The target was the twitching motility protein PilT from Persicobacter, or possibly one domain of it. Its site spanned several helices and their connecting loops, with a leucine- and tryptophan-containing hydrophobic patch beside a lysine-rich loop. All structures and binding outcomes here were computed, and none was measured.

Target sequence: MDRIFLDTNVVLDLLLKRKEFLTDAIRLFTLIEYKKIEAVVCPVTYTTASYFLSREKYQNQDELFTWLSILLKTAVVDGEIIQKALHSKFRDFEDSVQHQCAINEGCKVIITRNRKYFQHALLPVMLPKEYLASLEK

Starting binder: SEEAARMGRELLKEALEELNKAELRVFIKVLAIRAGDKKPRTKPDMTADELIQVALDYAGELGAFESFPNSNN

A model of the two together, with the target as the first chain:
Amino acid sequence: MDRIFLDTNVVLDLLLKRKEFLTDAIRLFTLIEYKKIEAVVCPVTYTTASYFLSREKYQNQDELFTWLSILLKTAVVDGEIIQKALHSKFRDFEDSVQHQCAINEGCKVIITRNRKYFQHALLPVMLPKEYLASLEK
Amino acid sequence: SEEAARMGRELLKEALEELNKAELRVFIKVLAIRAGDKKPRTKPDMTADELIQVALDYAGELGAFESFPNSNN
């Protein structure tokens, strides 16, 4: 069973109904819901999602985050992860932290829409559509 | 604004038409949670078209097709 890492933006595609990317996000989450793959996220995914959802009129984010926390494994971010992230070639610190989380959790691949921001990753990096296509073999 | 809302619903509908029933049910589960429903407004024997309509109804209730704040005035 594959263990994959989801970049924050892939989770947001589902939660914010970002039309262009929504179908691929739904397909990924369906695989996770039916336990065909395991997915890991950084804690930043929750704080970022909370920020965007709090700007909407919907008040049920606690139940949504409870569901996500059961569905997804949340990586641990400690001082060692931070130090490794600081000593990387990543341009974006948040992406560097996510990368270290993916490594620490033994993820096979990082799923992101922003391949260039992960160009220094030590793991394979795929767009959602590319990963989904790779499973059809 | 009404044109934008209609276009938004049609674009979402087109995206949902690419999905199978299992995928539609996962999306509806997300929408139902956000809407505060303890149980999604679906039945086991719904067709894909019926599930798409449920998803569109939930999305509309959650304000997905409101581009501007005063469209409901």

Trial 1 made the binder swaps Val26→His, Phe27→Leu and Gly63→Ile. Val26 had rested against target Phe29, Thr30 and Glu33, Phe27 against target Leu14, Lys17, Leu22 and Ile26, and Gly63 had grazed target Tyr58. Predicted affinity decreased sharply. The variant could not be placed reliably, so no new contacts could be read. Disrupted hydrophobic packing was one possible cause.

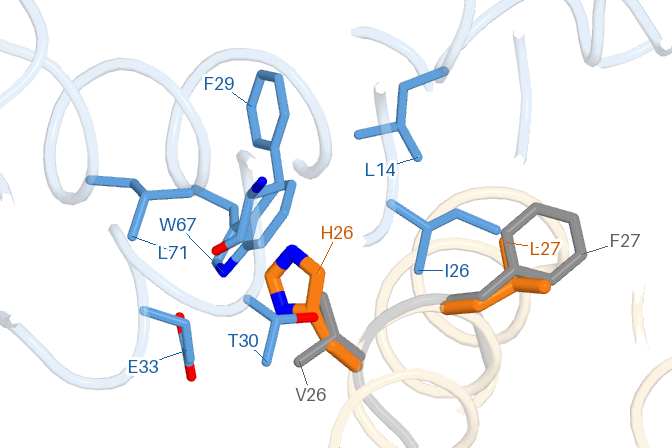
Phe27→Leu and Val26→His, overlaid on the earlier pose near target Leu14, Ile26 and Phe29, with old side chains gray, new ones orange and target residues blue. Each close-up shows one of several predicted models, with close polar atoms joined by dashes; the discussion ignores those that don't recur across predictions.

Trial 2 tried Ala15→Val, Glu18→Gln and Ala64→Gly. The alanines had brushed target Thr23 and Lys17, respectively, while Glu18 touched Thr23 and made a backbone hydrogen bond with target Arg27. Predicted affinity held steady. Val15 reached target Leu22 and Thr23, and Gln18 kept the bond, but binder Leu19 lost contacts, perhaps offsetting any gain.

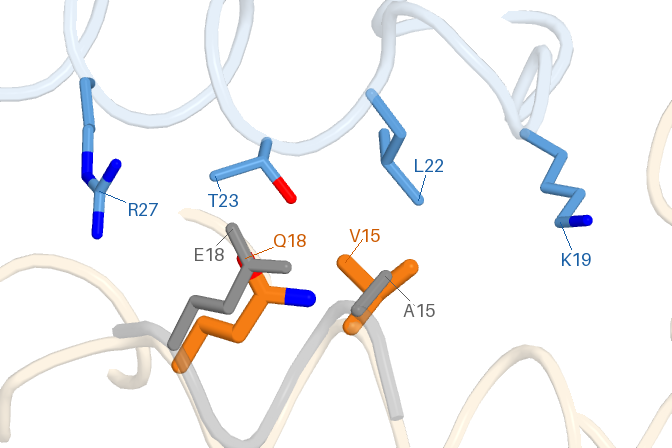
Ala15→Val and Glu18→Gln beside target Leu22, Thr23 and Arg27.

Trial 3 combined Leu12→Asn, Ala22→Leu and Ala64→Glu. Ala22 had sat against target Tyr34, while Leu12 and Ala64 skimmed target Leu22 and Lys17. The modelled interaction got weaker. Leu22 of the binder still met Tyr34, but the new polar residues made no lasting contact. The pose shifted and binder Arg34 lost its salt bridge to target Glu56, with no single swap clearly responsible.

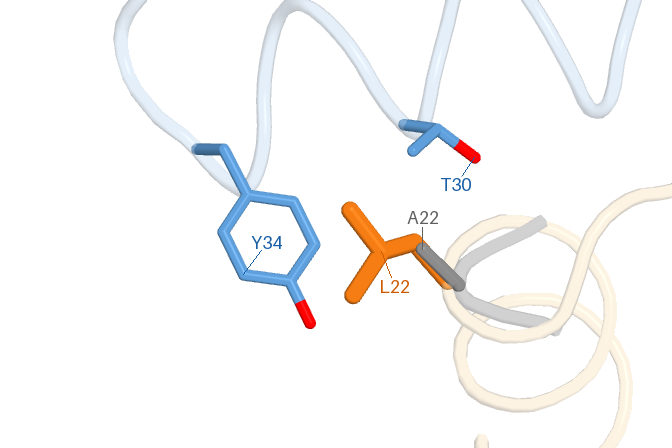
Ala22→Leu near target Thr30 and Tyr34.

Trial 4 introduced Leu11→Glu, Ala15→Ile and Arg34→Gln. Leu11 had leaned on target Lys19, and Ala15 had grazed target Thr23. Arg34 had touched target Tyr58 and Leu64, bonded to the Leu15 backbone and paired with Glu56, but lay near the like charge of Lys17. The swaps were predicted to improve binding, and this became the working design.

In a shifted pose, Glu11 formed a salt bridge with target Lys19, and Ile15 settled against Lys19 and Thr23. Gln34 kept the Leu15 bond and the packing, and added hydrogen bonds to Lys17 and the Gln59 backbone. Binder Arg6 took over Glu56. Better charge matching around the target's lysines probably helped, though the credit could not be divided.

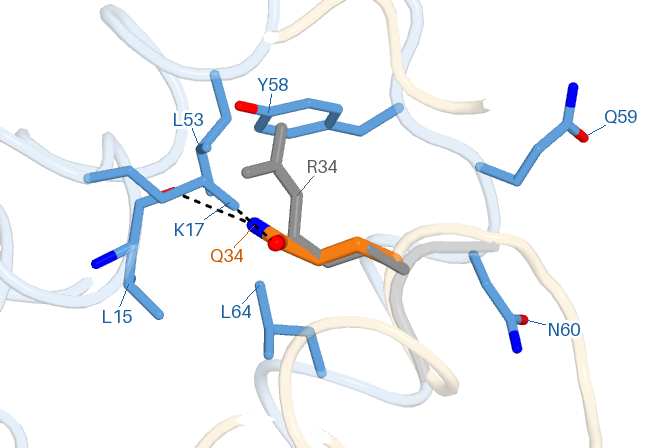
Arg34→Gln among target Leu15, Lys17, Tyr58 and Leu64.

Trial 5 tested Glu11→Asp, Leu19→Tyr and Gln34→Leu. Glu11 had paired with target Lys19, Leu19 had touched target Ile26, and Gln34 had held the bonds and packing just described. The combination was computed to be strongly unfavorable. Tyr19 hydrogen-bonded to target Thr23, but the shorter Asp11 hardly reached Lys19. Leu34 lost target Leu15, Lys17 and Leu64, and binder Ile15 slipped off Lys19. These losses plausibly added up.

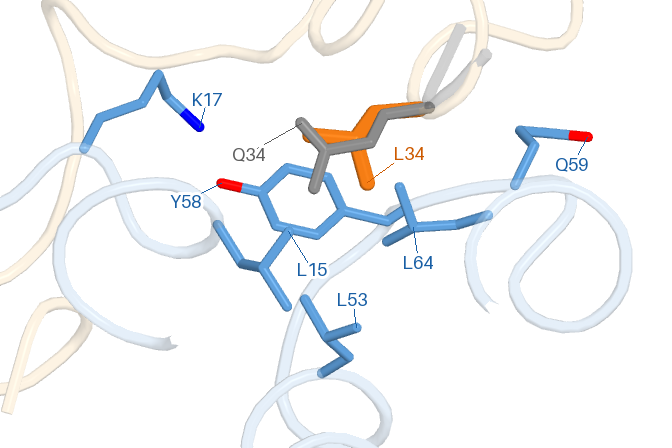
Gln34→Leu near target Leu15, Lys17, Tyr58 and Leu64.

Trial 6 made only Ala22→Ser, at the contact with target Tyr34. The modelled interaction was essentially unchanged. Serine kept that contact, suggesting that a small polar group fitted as well as a methyl.

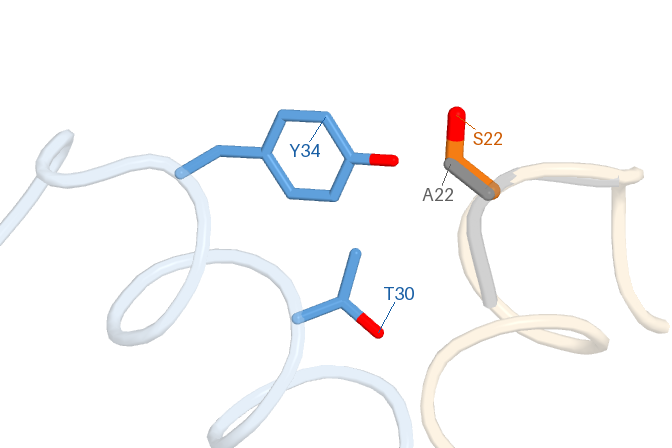
Ala22→Ser beside target Thr30 and Tyr34.

Trial 7 joined Ala22→Ser, again opposite target Tyr34, to Lys39→Asn and Ala64→Val, where neither old residue had a stable contact. Predicted affinity stayed level. Ser22 retained Tyr34 and Val64 reached target Lys17, a peripheral contact that apparently added little.

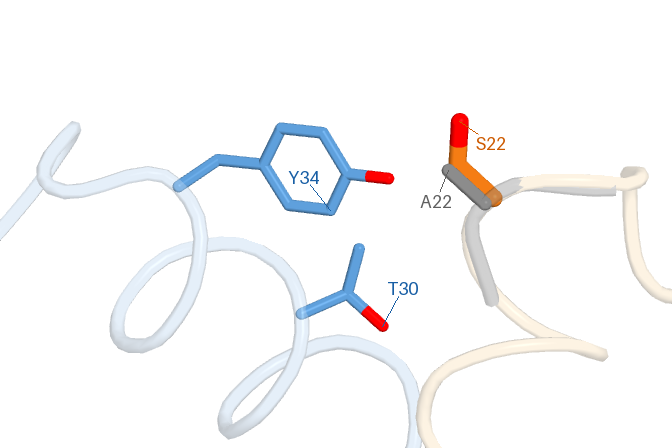
Ala22→Ser with target Thr30 and Tyr34.

Trial 8 brought Leu19→Phe, Ala22→Ser and Leu62→Val, replacing residues that touched target Ile26, Tyr34 and Tyr58, respectively. This was predicted to impair binding. Phe19 spread across target Thr23, Ile26 and Arg27, but Val62 fell short of Tyr58. The pose moved, separating binder Arg6, Met7 and Ile15 from target Glu56, Lys17 and Lys19. Since Ser22 alone had been neutral, the bulky ring or the shortened residue 62 was the likelier cause.

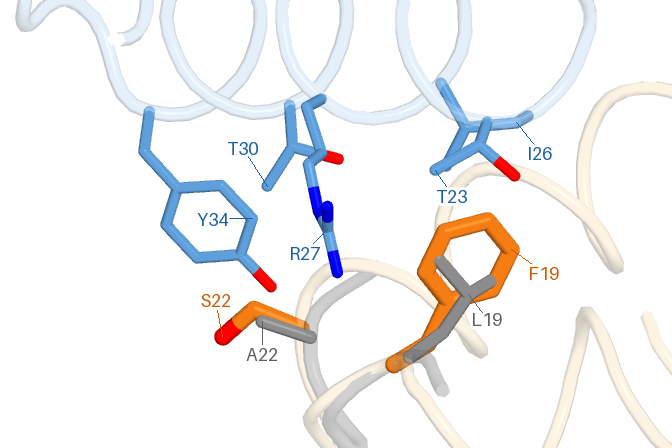
Leu19→Phe and Ala22→Ser along target Thr23, Ile26, Arg27 and Tyr34.

Trial 9 used Leu31→Gly to remove a side chain lying against target Lys17. There was no appreciable change in predicted binding. The contact vanished, so it had probably contributed little.

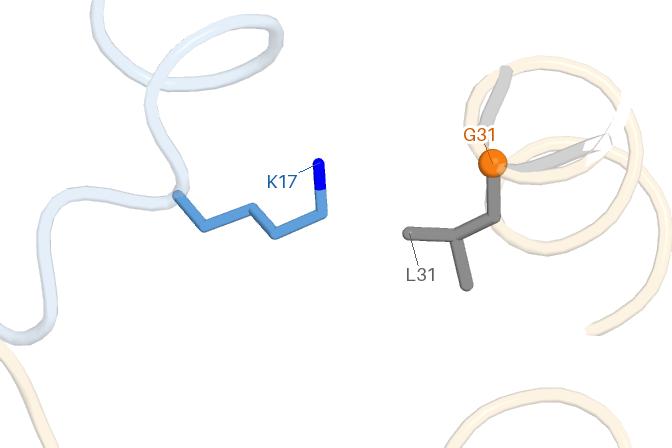
Leu31→Gly next to target Lys17.

Trial 10 applied Glu23→His, Leu62→Ile and Asn72→Leu. Glu23 had touched target Thr30 and formed a salt bridge with Arg27, Leu62 had met target Tyr58, and Asn72 had no lasting partner. The computed result was neutral. His23 and Ile62 preserved the packing, which seemed to suffice without the salt bridge.

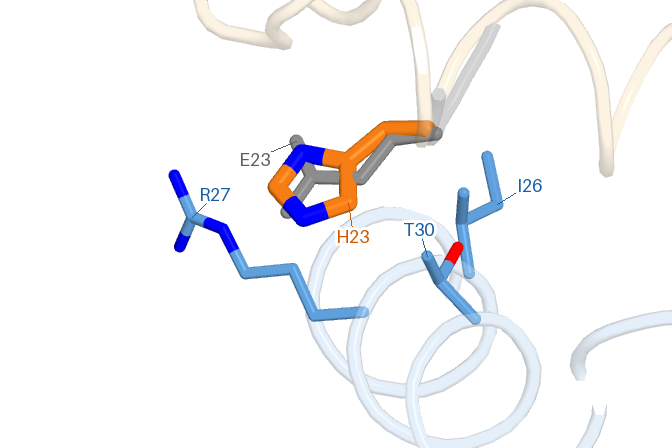
Edited residue Glu23→His beside target Ile26, Arg27 and Thr30.

Trial 11 made Gly36→Leu in a binder loop that skimmed target Gln59 and Asn60. Predicted affinity was about the same. Leucine only brushed target Asn60 and Glu63, polar neighbors that likely offered it little burial.

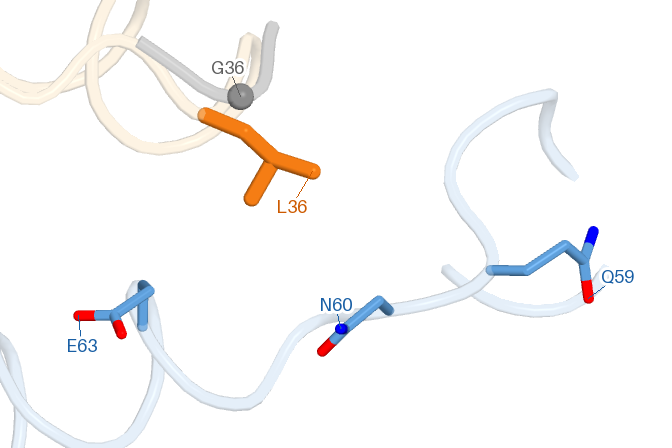
Gly36→Leu near target Gln59, Asn60 and Glu63.

Trial 12 examined Gln34→Met, at the residue bonded to target Leu15, Lys17 and Gln59 and nestled against Tyr58 and Leu64. The modelled interaction kept its strength. Methionine lost the hydrogen bonds but, unlike the earlier leucine, touched both Tyr58 and Leu64. A flexible, unbranched side chain therefore appeared adequate without those bonds.

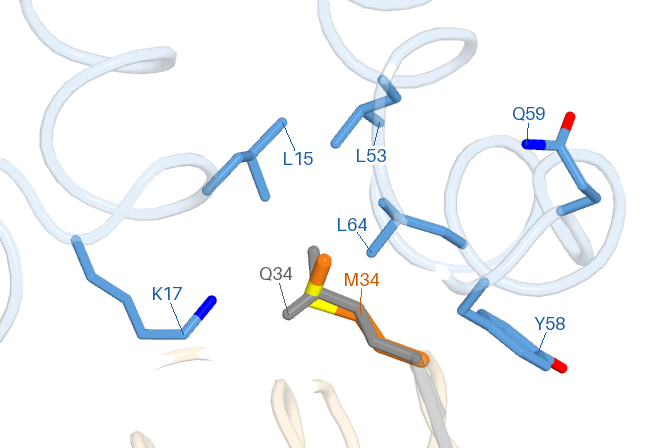
Gln34→Met among target Leu15, Lys17, Tyr58 and Leu64.

Trial 13 changed residues with no consistent target contact, through Ala4→Arg, Ala5→Arg and Asn72→Pro. Predicted binding hardly moved. Only Arg5 came near the target, grazing Glu20, so the added charges probably stayed in solvent.

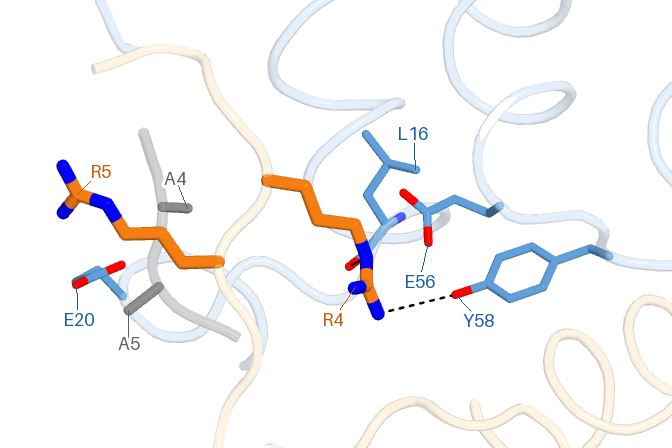
Ala4→Arg and Ala5→Arg near target Glu20 and Glu56, with the old binder overlaid on the new pose.

Trial 14 made Met7→Arg, replacing a residue that lay against target Lys17 and Lys19. Predicted affinity increased, and the swap was carried into the working design. Arg7 itself made no stable contact, and binder Arg6 lost target Glu56. However, binder Phe68 now met both lysines, and binder Ile33 regained a backbone hydrogen bond with target Asn60. The benefit seemed indirect, perhaps because arginine avoided the positive lysines and left room for the binder's C-terminal end.

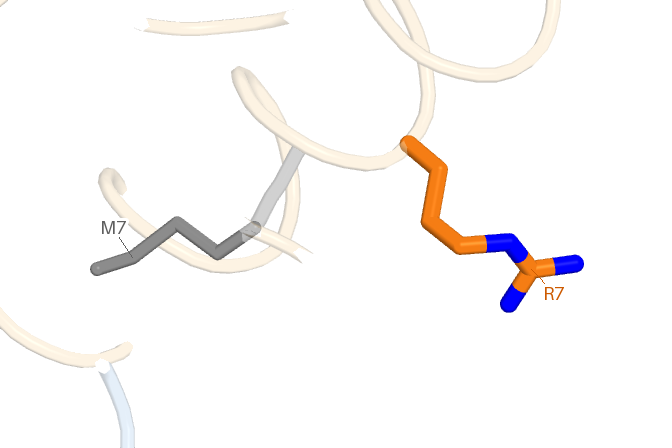
Met7→Arg, with the old binder overlaid on the new pose and no target residue close enough to draw.

Trial 15 comprised Glu10→Lys, Lys21→Glu and Val26→Leu. Only Val26 had engaged the target, at Phe29, Thr30 and Glu33. The set was computed to be neutral. Leu26 additionally reached target Ile26 and Trp67, while the reversed charges found no partners. The site apparently had room for a larger aliphatic group without rewarding it.

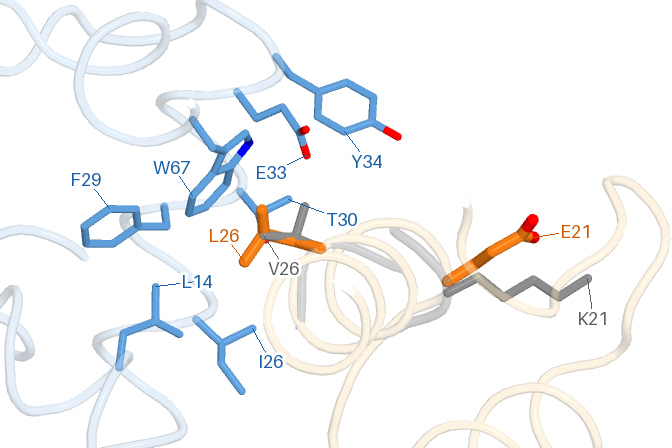
Val26→Leu and Lys21→Glu, shown with target Ile26, Phe29, Thr30 and Trp67.

Trial 16 tried Ser71→Arg, where serine had hydrogen-bonded to the backbone of target Lys17 and Lys19. Predicted affinity showed no real change. Arg71 touched target Arg18, bonded to the Lys19 backbone and paired with Glu56. Binder Asn72 lost its hold on target Lys19 and Glu20, which may have cancelled the gain.

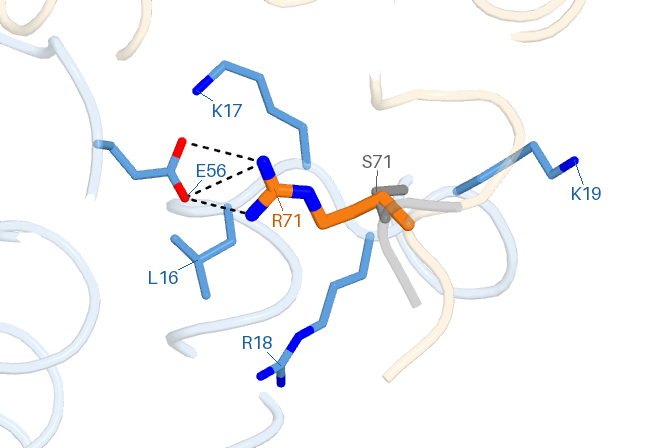
Ser71→Arg beside target Lys17, Arg18, Lys19 and Glu56.

Trial 17 reversed a charge with Lys39→Glu, at a loop position lacking any regular target contact. The modelled interaction was unaffected, presumably because glutamate also stayed clear of the target.

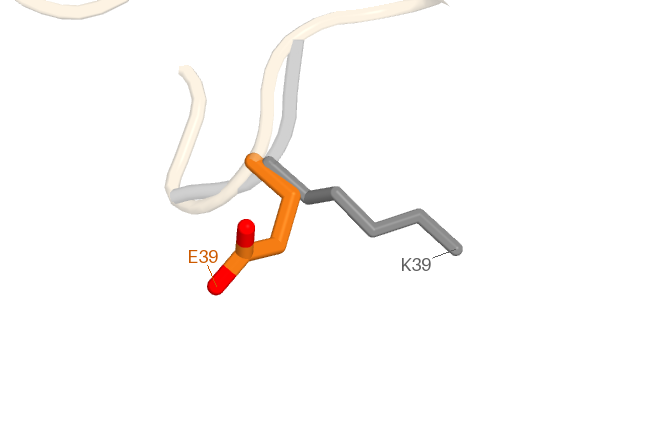
Lys39→Glu, with no target residue near enough to be shown.

Trial 18 combined Phe27→Glu, Gly36→Thr and Ser71→Glu. Phe27 had lain against target Lys17, Leu22 and Ile26, Gly36 had grazed target Asn60, and Ser71 had bonded to the target's lysine loop. The swaps were computed to be unfavorable. Glu27 gained a salt bridge to Lys17 but lost Leu22, and Thr36 touched Asn60. Glu71 disengaged, and binder Pro69 and Asn72 lost their bonds to target Lys19. Losing the aromatic ring, the tail's grip or both probably outweighed the new ion pair.

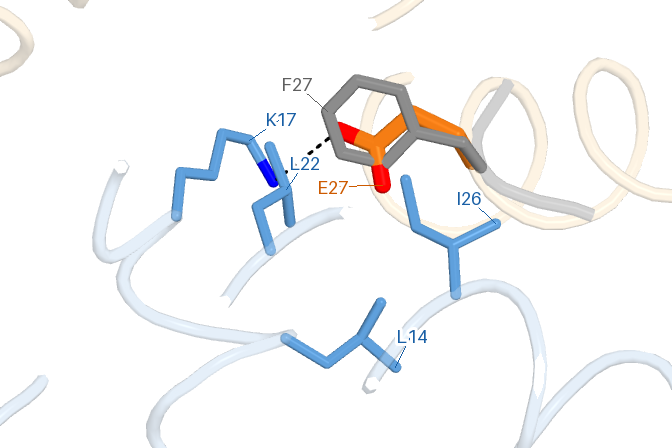
Phe27→Glu among target Leu14, Lys17, Leu22 and Ile26.

The best design overall came from trial 14 and carried Met7→Arg, Leu11→Glu, Ala15→Ile and Arg34→Gln. Its predicted affinity was far higher than the starting binder's, and its interface was modelled with confidence.

Final binder: SEEAARRGREELKEILEELNKAELRVFIKVLAIQAGDKKPRTKPDMTADELIQVALDYAGELGAFESFPNSNN

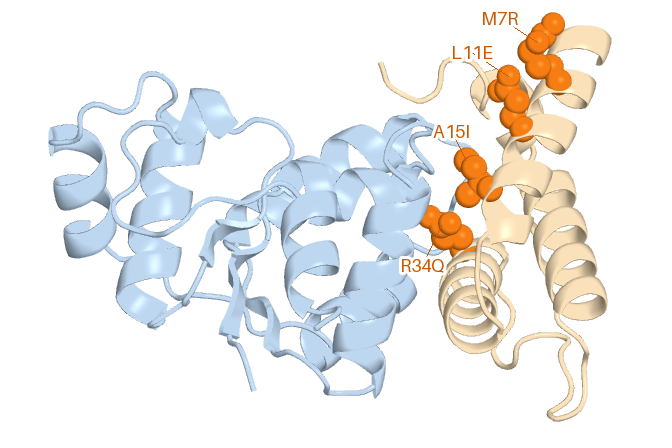
The whole final complex, with the target pale blue, the binder pale orange and side chains that differ from the start as orange spheres.

The predictions favored a hydrophobic center on the binder's second helix. Phe27 covered target Leu22 and Ile26, valine or leucine at 26 faced target Phe29, and the untested Val30 and Ile33 met target Trp67. Position 34 accepted uncharged, flexible glutamine or methionine against target Tyr58 and Leu64. Small residues suited position 22, and leucine or isoleucine suited 62.

At the target's Lys17–Lys19 loop, the models favored glutamate at binder position 11, isoleucine at 15, and a C-terminal stretch offering Phe68 for packing and Pro69, Ser71 and Asn72 for hydrogen bonds. Arginine at 7 was the only gain traced to a single swap. Charge changes away from the interface made little computed difference.

The predictions argued against replacing Phe27, putting an aromatic ring at 19, shortening Glu11 or Leu62, and using histidine at 26, leucine at 22 or 34, or glutamate at 71. Each of these was tested only alongside other swaps, so each remained a suspect rather than an established cause.